# Fitting a nanobody to arsenate reductase

A tryptophan sits in a loop of arsenate reductase from Flammeovirga, offering a broad ring to pack against and a ring NH for hydrogen bonding. Around it, loops and helices form the site our nanobody is modelled against.

Target sequence: MSLSITKRPVILYDSSCPKQSKFAKDVNLKIADLREIEVNACPISERLLVGILEKMRVKPSSVLINEKSPWYRCFSDDFNEMNDVVLVRTLVDFPSLLKTPIVILDEQVFVDPKEEYLPVEELAY

Starting nanobody: QVQLVESGGGLVQPGRSLRLSCAASGYTVGDYGAAWYRQAPGKQRELVASIASYGRTFYADSVKGRFTISRDNGKNTVYLQMNSLKPEDTAVYYCNVNDSPYWGQGTQVTVSS

Here is the predicted structure of the unmutated complex.
């Protein structure tokens, strides 16, 4: 098994959004070997989402929900009662429900972070 | 490469039924969420119905009880059964799979006396 795939820094972003595309480029300049995932281009990996939820177990999973998604009102009454399996499937089914960008670095998940708050030693020069 | 082809539209009288079909390629319909949208002239495209991969459905209030979304995984096709059609249902209907940016040409539904 390749360790580089599972330990590589990752950014998930909506490439149709110019602000998110710029953010992804800025982060890429500062984080070596960044894996870029365009959530609007291909189906999101179920395993990746499970991993994100596992790393965020001390934070409310509602942090991952994009309330501006056109799908939000379809599910808003259900999110508090969804188990993780149903939540993951819902996010795979309707990716705009996933709040983006998400940066995964050093086993931590950062949802919609500001660039200056990312804990990257390479950014310190 | 994702392609979506809508069909089944037409001109019908109020109170009649139509069944729309959406043939998909590039996605396995049963593995993802699917939806039907419609767009009337001069209006924005609006969500009509959706179905999650695990079977949960949603319908806009204006069509609830009259329309049914379904799918046939063997044919990789999504359906919209439209009953008790009203003139207000007149629009071009589009399907979508996986909330993707890919759209077909749509199929025109016209409900008129």
């Amino acid at each position: 098994m390749s360790l580089s795939i599972t330990k590589r820094p990752v950014i998930l972003y909506d490439s149709s959004c110019p602000k998110q595309s710029k953010f992804a480029k800025d982060v890429n300049l500062k984080i070596a070997d960044l894996r870029e995932i365009e959530v609007n281009a291909c189906p999101i990996s179920e395993r990746l989402l499970v991993g994100i939820l596992e790393k965020m177990r001390v934070k409310p999973s509602s942090v991952l929900i994009n309330e501006k998604s056109p799908w939000y009102r379809c599910f808003s009454d259900d999110f508090n009662e969804m188990n993780d399996v149903v939540l993951v499937r819902t996010l795979v089914d309707f990716p705009s429900l996933l709040k983006t960008p998400i940066v995964i670095l050093d086993e931590q998940v950062f949802v919609d972070p500001k660039e200056e708050y990312l804990p990257v030693e390479e950014l310190a020069y | 490469q994702v392609q979506l082809v809508e069909s089944g539209g037409g001109l019908v009288q109020p109170g009649r039924s139509l069944r729309l079909s959406c043939a998909a390629s590039g996605y396995t319909v049963g593995d993802y969420g699917a939806a039907w949208y419609r767009q009337a002239p001069g209006k924005q495209r609006e969500l009509v119905a959706s179905i999650a991969s695990y079977g949960r459905t949603f319908y806009a209030d204006s069509v609830k009880g009259r329309f049914t979304i379904s799918r046939d995984n063997g044919k990789n096709t999504v359906y919209l059964q439209m009953n008790s059609l009203k003139p207000e249902d007149t629009a071009v209907y589009y399907c979508n799979v996986n909330d993707s940016p890919y759209w077909g040409q749509g199929t025109q539904v016209t409900v008129s006396s």

All structures here are computer models, and all binding effects are calculated from them rather than measured. Numbering runs sequentially along each chain, not by an antibody scheme. Each round edits the running best and is compared with it.

## CDR1, CDR2 and the target's tryptophan

Round 1: What do D31E and A35D do in CDR1?

Prediction: Binding weakens greatly. Beforehand, binder Asp31 hydrogen-bonds through its backbone to target Arg89, and binder Ala35 rests on target Trp71. The variant cannot be placed reliably. Burying a charge against the tryptophan is a plausible cause, though neither edit is isolated.

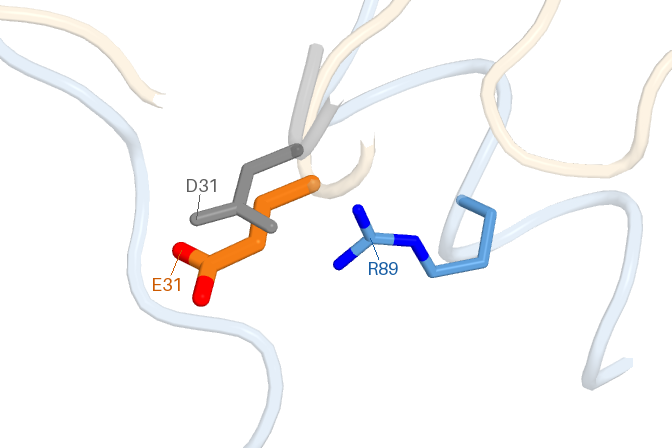
D31E beside target Arg89, with the old side chain gray, the new one orange and the target blue. Throughout, dashed lines are the polar contacts of just the one model drawn; some don't hold up in repeat predictions, and the text doesn't count them.

Round 2: How does F58W, a larger ring in CDR2, fare?

Prediction: It strengthens binding and is carried forward. Either ring lies against target Cys74, while the binder's framework Tyr37 gains contact with target Trp71, so the benefit may be indirect.

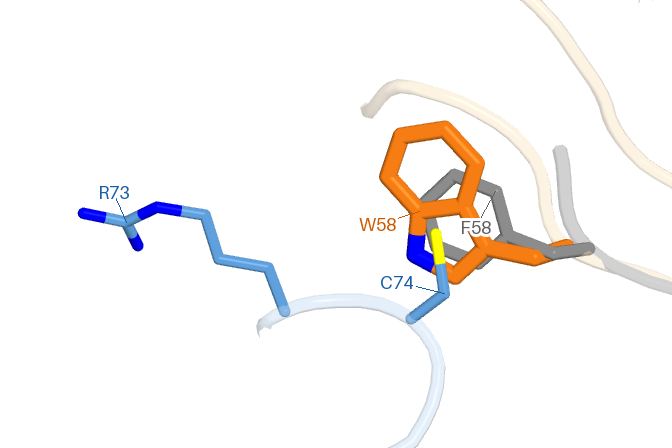
F58W with target Arg73 and Cys74.

Round 3: What if D31E is paired with S50G in CDR2?

Prediction: The pair strengthens binding, and both edits stay. Binder Glu31 keeps the backbone bond to target Arg89. Binder Gly50 only grazes target Trp71, where serine packed, and the binder's Tyr37 and Asp99 lose that ring too. These contacts do not explain the gain.

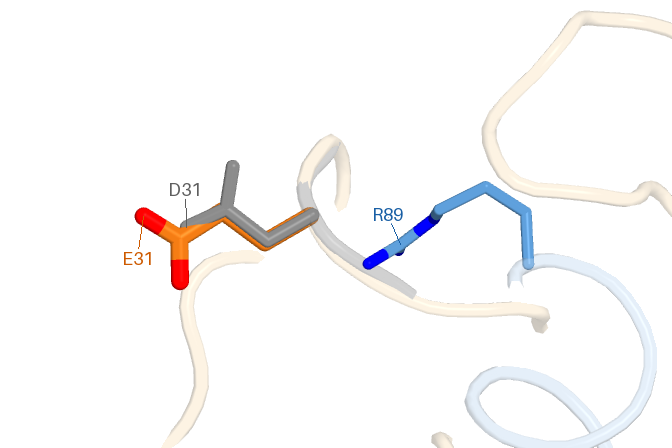
D31E next to target Arg89.

Round 4: What comes of G33D in CDR1?

Prediction: Binding weakens sharply. The backbone of binder Gly33 hydrogen-bonds to target Asp93, whereas the variant has no dependable bound arrangement. An aspartate here probably crowds the site and sets one acid against another.

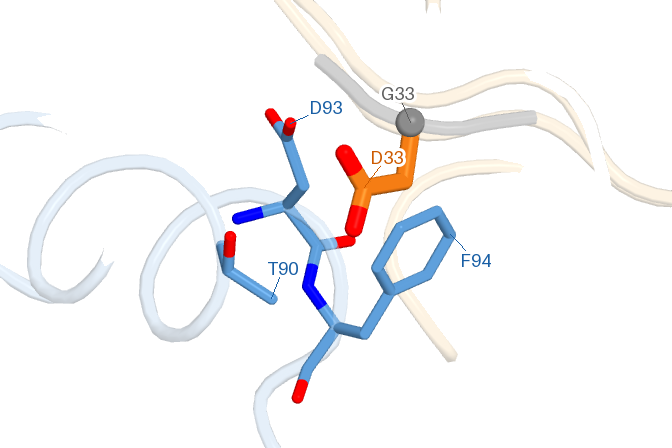
G33D laid onto the earlier pose, near target Thr90, Asp93 and Phe94.

Round 5: And G33R, together with D99H in CDR3?

Prediction: These edits weaken binding greatly. Binder Arg33 reaches target Asp93 and Phe94, but neighbouring CDR1 residues let go of target Pro43 and Arg89. Binder His99 trades the aspartate's hydrogen bonds with target Ser96 for a bond to the backbone of target Val92. Either edit could be responsible.

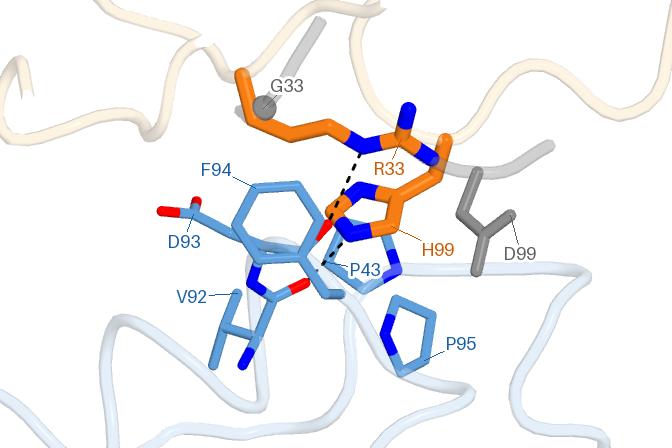
G33R and D99H with target Pro43, Val92, Asp93, Phe94 and Pro95, the old binder laid onto the new pose.

## The CDR2 ring and the CDR3 edge

Round 6: What happens when W58F restores the phenylalanine?

Prediction: Binding is essentially unchanged, and the running best keeps Trp58. The smaller ring touches target Trp71, Phe75 and Phe94 as well as Cys74, and binder Asp99 regains its hydrogen bond to target Trp71. Extra contacts need not mean a better design.

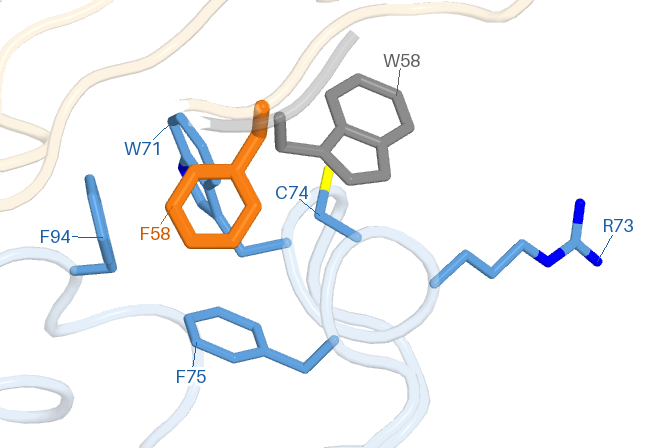
W58F among target Trp71, Cys74, Phe75 and Phe94.

Round 7: How about W58F with P101D in CDR3?

Prediction: Together they strengthen binding, giving a new running best. Binder Phe58 nestles against target Trp71, Cys74 and Phe75. Where proline hardly reached target Asn40, binder Asp101 packs against it and hydrogen-bonds through both backbone and side chain, despite the like charge of target Asp14 nearby. Binder Tyr102 also meets target Ala41. Since W58F alone was neutral, P101D probably supplies the gain.

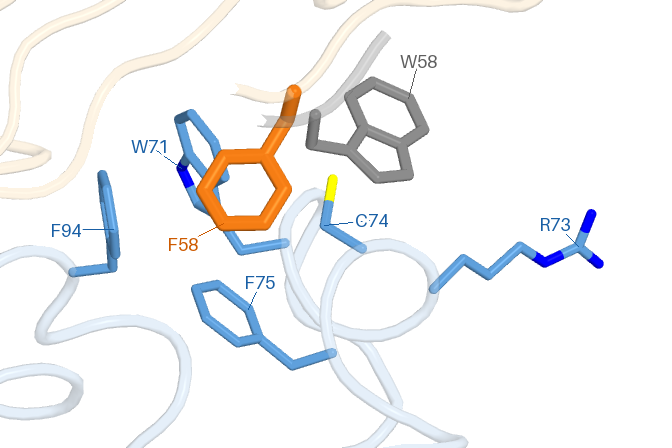
W58F with target Trp71, Cys74, Phe75 and Phe94.

Round 8: What follows from Y27N in CDR1 plus D101F?

Prediction: Binding weakens. Binder Asn27 loses the tyrosine's hold on target Pro43. Binder Phe101 spreads over target Asn40 through Pro43 and Pro95 but gives up the hydrogen bonds to Asn40, and binder Tyr102 leaves target Ala41. The new packing apparently cannot cover the losses.

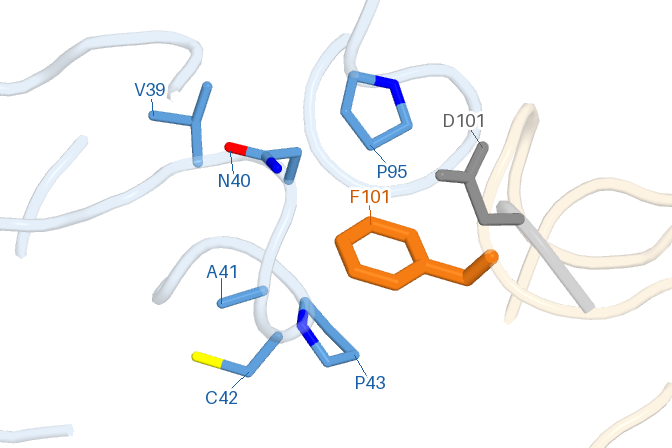
D101F with target Asn40 through Pro43 and Pro95, the old binder laid onto the new pose.

## Around the target's Asp93 and Phe94

Round 9: What do Y32W and A35L, both larger side chains, do in CDR1?

Prediction: They weaken binding severely. Binder Trp32 covers target Pro43 and Val92 as tyrosine did, and binder Leu35 extends from target Trp71 to Phe94. Although some neighbours gain contacts, the binder's Tyr27 leaves target Pro43, and its Tyr37 and Asn98 lose hydrogen bonds to target Trp71 and Val92, respectively. Added bulk may shift the fit.

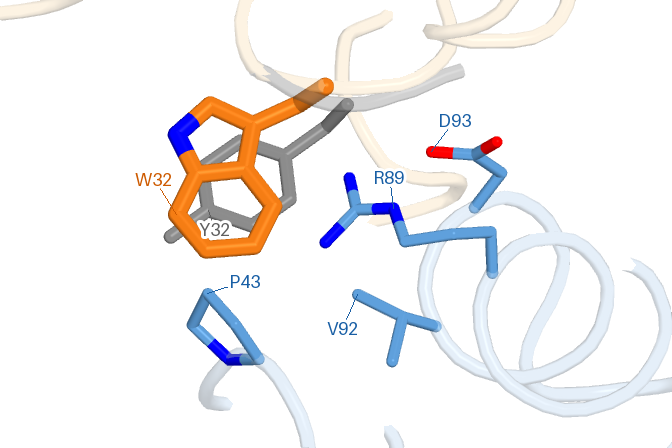
Y32W near target Pro43, Arg89, Val92 and Asp93.

Round 10: How do the conservative edits Y27F and S53T turn out?

Prediction: The pair weakens binding. In CDR2, Thr53 preserves serine's hydrogen bonds to target Arg89 and Asp93 and adds packing. Binder Phe27, however, slips off target Pro43, and the binder's Tyr37 and Asn98 lose their hydrogen bonds. The effects of the two edits cannot be separated.

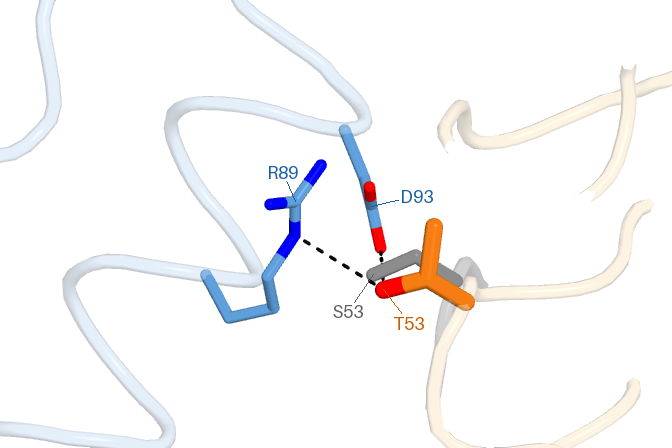
S53T beside target Arg89 and Asp93.

Round 11: What about A52I in CDR2 with N98H in CDR3?

Prediction: Binding becomes much weaker. Binder Ile52 adds target Phe75 to alanine's contact with Phe94. Binder His98 keeps asparagine's bond to the backbone of target Val92 but not that of Asp93. The binder's Tyr27 loses target Pro43, and its Tyr54 loses target Val86 and Thr90, suggesting that larger residues displace their neighbours.

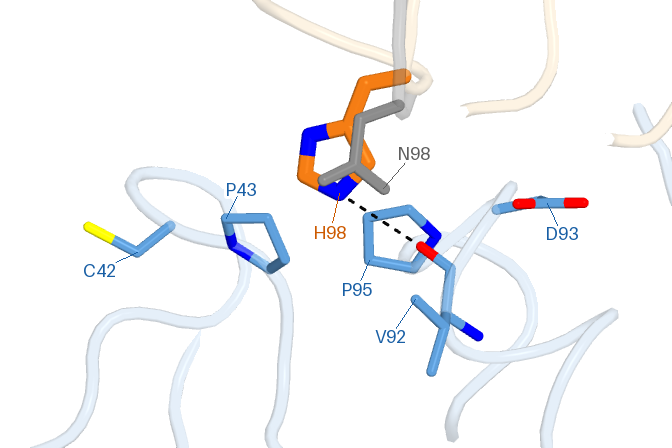
N98H with target Pro43, Val92, Asp93 and Pro95.

Round 12: What does A35L do alone?

Prediction: It weakens binding greatly. Leucine again touches target Trp71 and Phe94, while binder Tyr27 leaves target Pro43, binder Tyr37 loses its bond to target Trp71, and binder Asp99 comes off target Phe94. The space seems sized for alanine. This edit could account for round 9, leaving the effect of Y32W unknown.

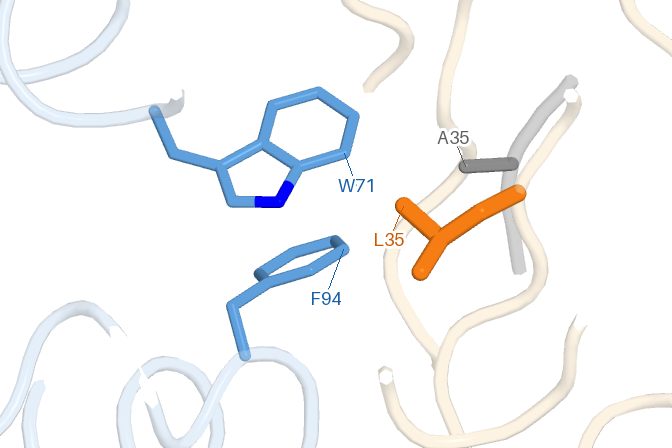
A35L against target Trp71 and Phe94.

Round 13: What is the effect of G33P?

Prediction: Binding weakens steeply. Proline contacts target Asp93 and Phe94, but glycine's backbone bond to Asp93 disappears, as do CDR1 contacts with target Pro43 and Arg89. Proline lacks a backbone NH, yet the aspartate and arginine variants also fared badly, so lack of room may be the shared problem.

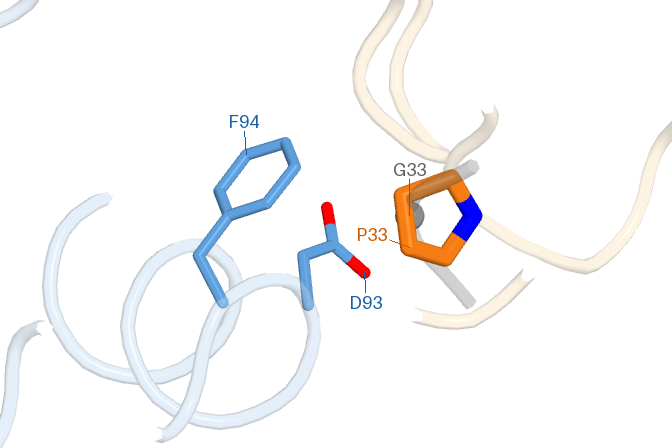
G33P beside target Asp93 and Phe94.

## Contacts across the CDR loops

Round 14: What happens when D99E lengthens an acid in CDR3?

Prediction: The edit weakens binding. Glutamate keeps aspartate's contacts with target Phe94, Pro95 and Ser96 and adds packing and a hydrogen bond to target Trp71. Binder Tyr37 loses its own bond to that ring, perhaps through competition, and binder Tyr102 parts from target Ala41.

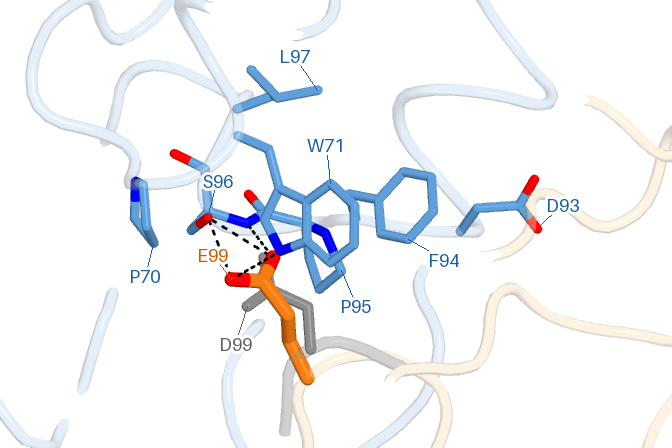
D99E with target Trp71, Phe94, Pro95 and Ser96.

Round 15: Where do Y32E in CDR1 and S100T in CDR3 lead?

Prediction: To far weaker binding. Binder Tyr32 lay across target Pro43 and Val92, whereas glutamate merely brushes the surface. Binder Thr100 meets target Asn40 more fully than serine did, but binder Asn98 loses its bonds to the target backbone. Replacing a ring with a charge over nonpolar residues is a likely cost, though it is not tested alone.

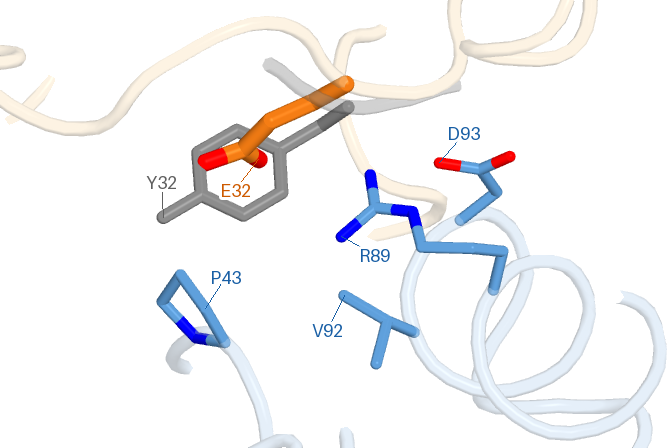
Y32E near target Pro43, Arg89, Val92 and Asp93.

Round 16: How does the design respond to Y27S and R56S?

Prediction: Binding weakens. Binder Tyr27 sat on target Pro43, while Arg56 in CDR2 formed a salt bridge with target Asp78, bonded to the backbone of target Cys74 and leaned on target Phe75. Neither serine keeps a lasting contact, presumably for want of reach.

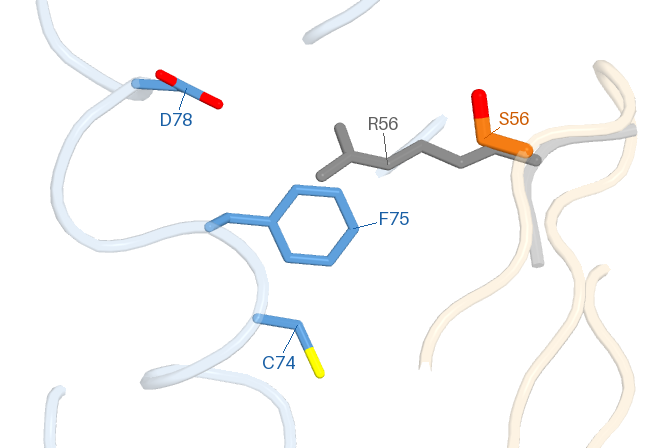
R56S with target Cys74, Phe75 and Asp78.

Round 17: What do G33T and N98L do together?

Prediction: They weaken binding greatly. Binder Thr33 touches target Trp71 and Phe94 and bonds to the backbone of target Asp93, but CDR1 again loses target Pro43 and Arg89. Binder Leu98 stays on target Pro43, yet its hydrocarbon side chain cannot make asparagine's hydrogen bonds. Both edits may contribute.

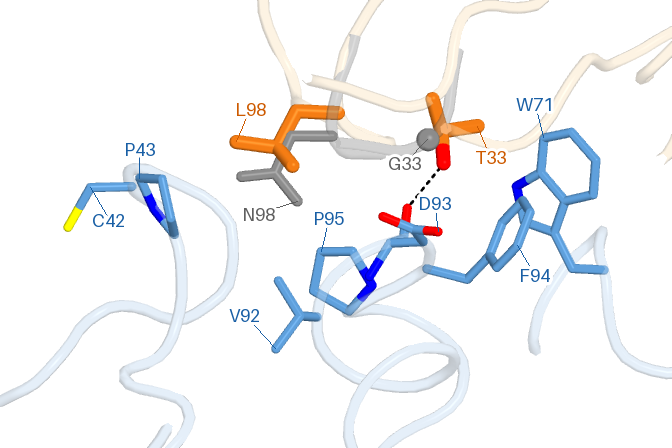
G33T and N98L among target Pro43, Trp71, Val92, Asp93 and Phe94.

## The whole interface

The overall best is the design from round 7, carrying D31E, S50G and P101D, with position 58 back at phenylalanine. It is predicted to bind far more strongly than the start, and its interface is modelled with confidence.

Final nanobody: QVQLVESGGGLVQPGRSLRLSCAASGYTVGEYGAAWYRQAPGKQRELVAGIASYGRTFYADSVKGRFTISRDNGKNTVYLQMNSLKPEDTAVYYCNVNDSDYWGQGTQVTVSS

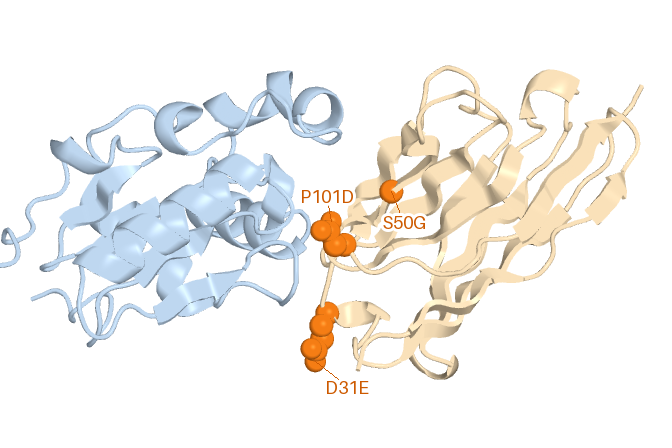
The final complex, with the target pale blue, the binder pale orange and side chains that differ from the start as orange spheres.

The predictions favor small binder residues facing the target's Trp71, Asp93 and Phe94: glycine at 33, alanine at 35 and, less certainly, alanine at 52. Around them, they favor tyrosines at binder positions 27 and 32 over target Pro43, and an aromatic ring at 58 against target Cys74.

The favored polar contacts pair binder Ser53 with target Arg89 and Asp93, and binder Arg56 with target Asp78. CDR3 does best with short hydrogen-bonding side chains: Asn98 for the backbone of target Val92 and Asp93, Asp99 for target Ser96, and Asp101 for target Asn40. Several of these preferences rest on paired edits, so the evidence is firmest at binder positions 33, 35 and 99.

What the predictions disfavor is bulk or charge at binder positions 33 and 35, a longer acid at 99, and new packing that comes at the price of existing hydrogen bonds or CDR1's hold on target Pro43.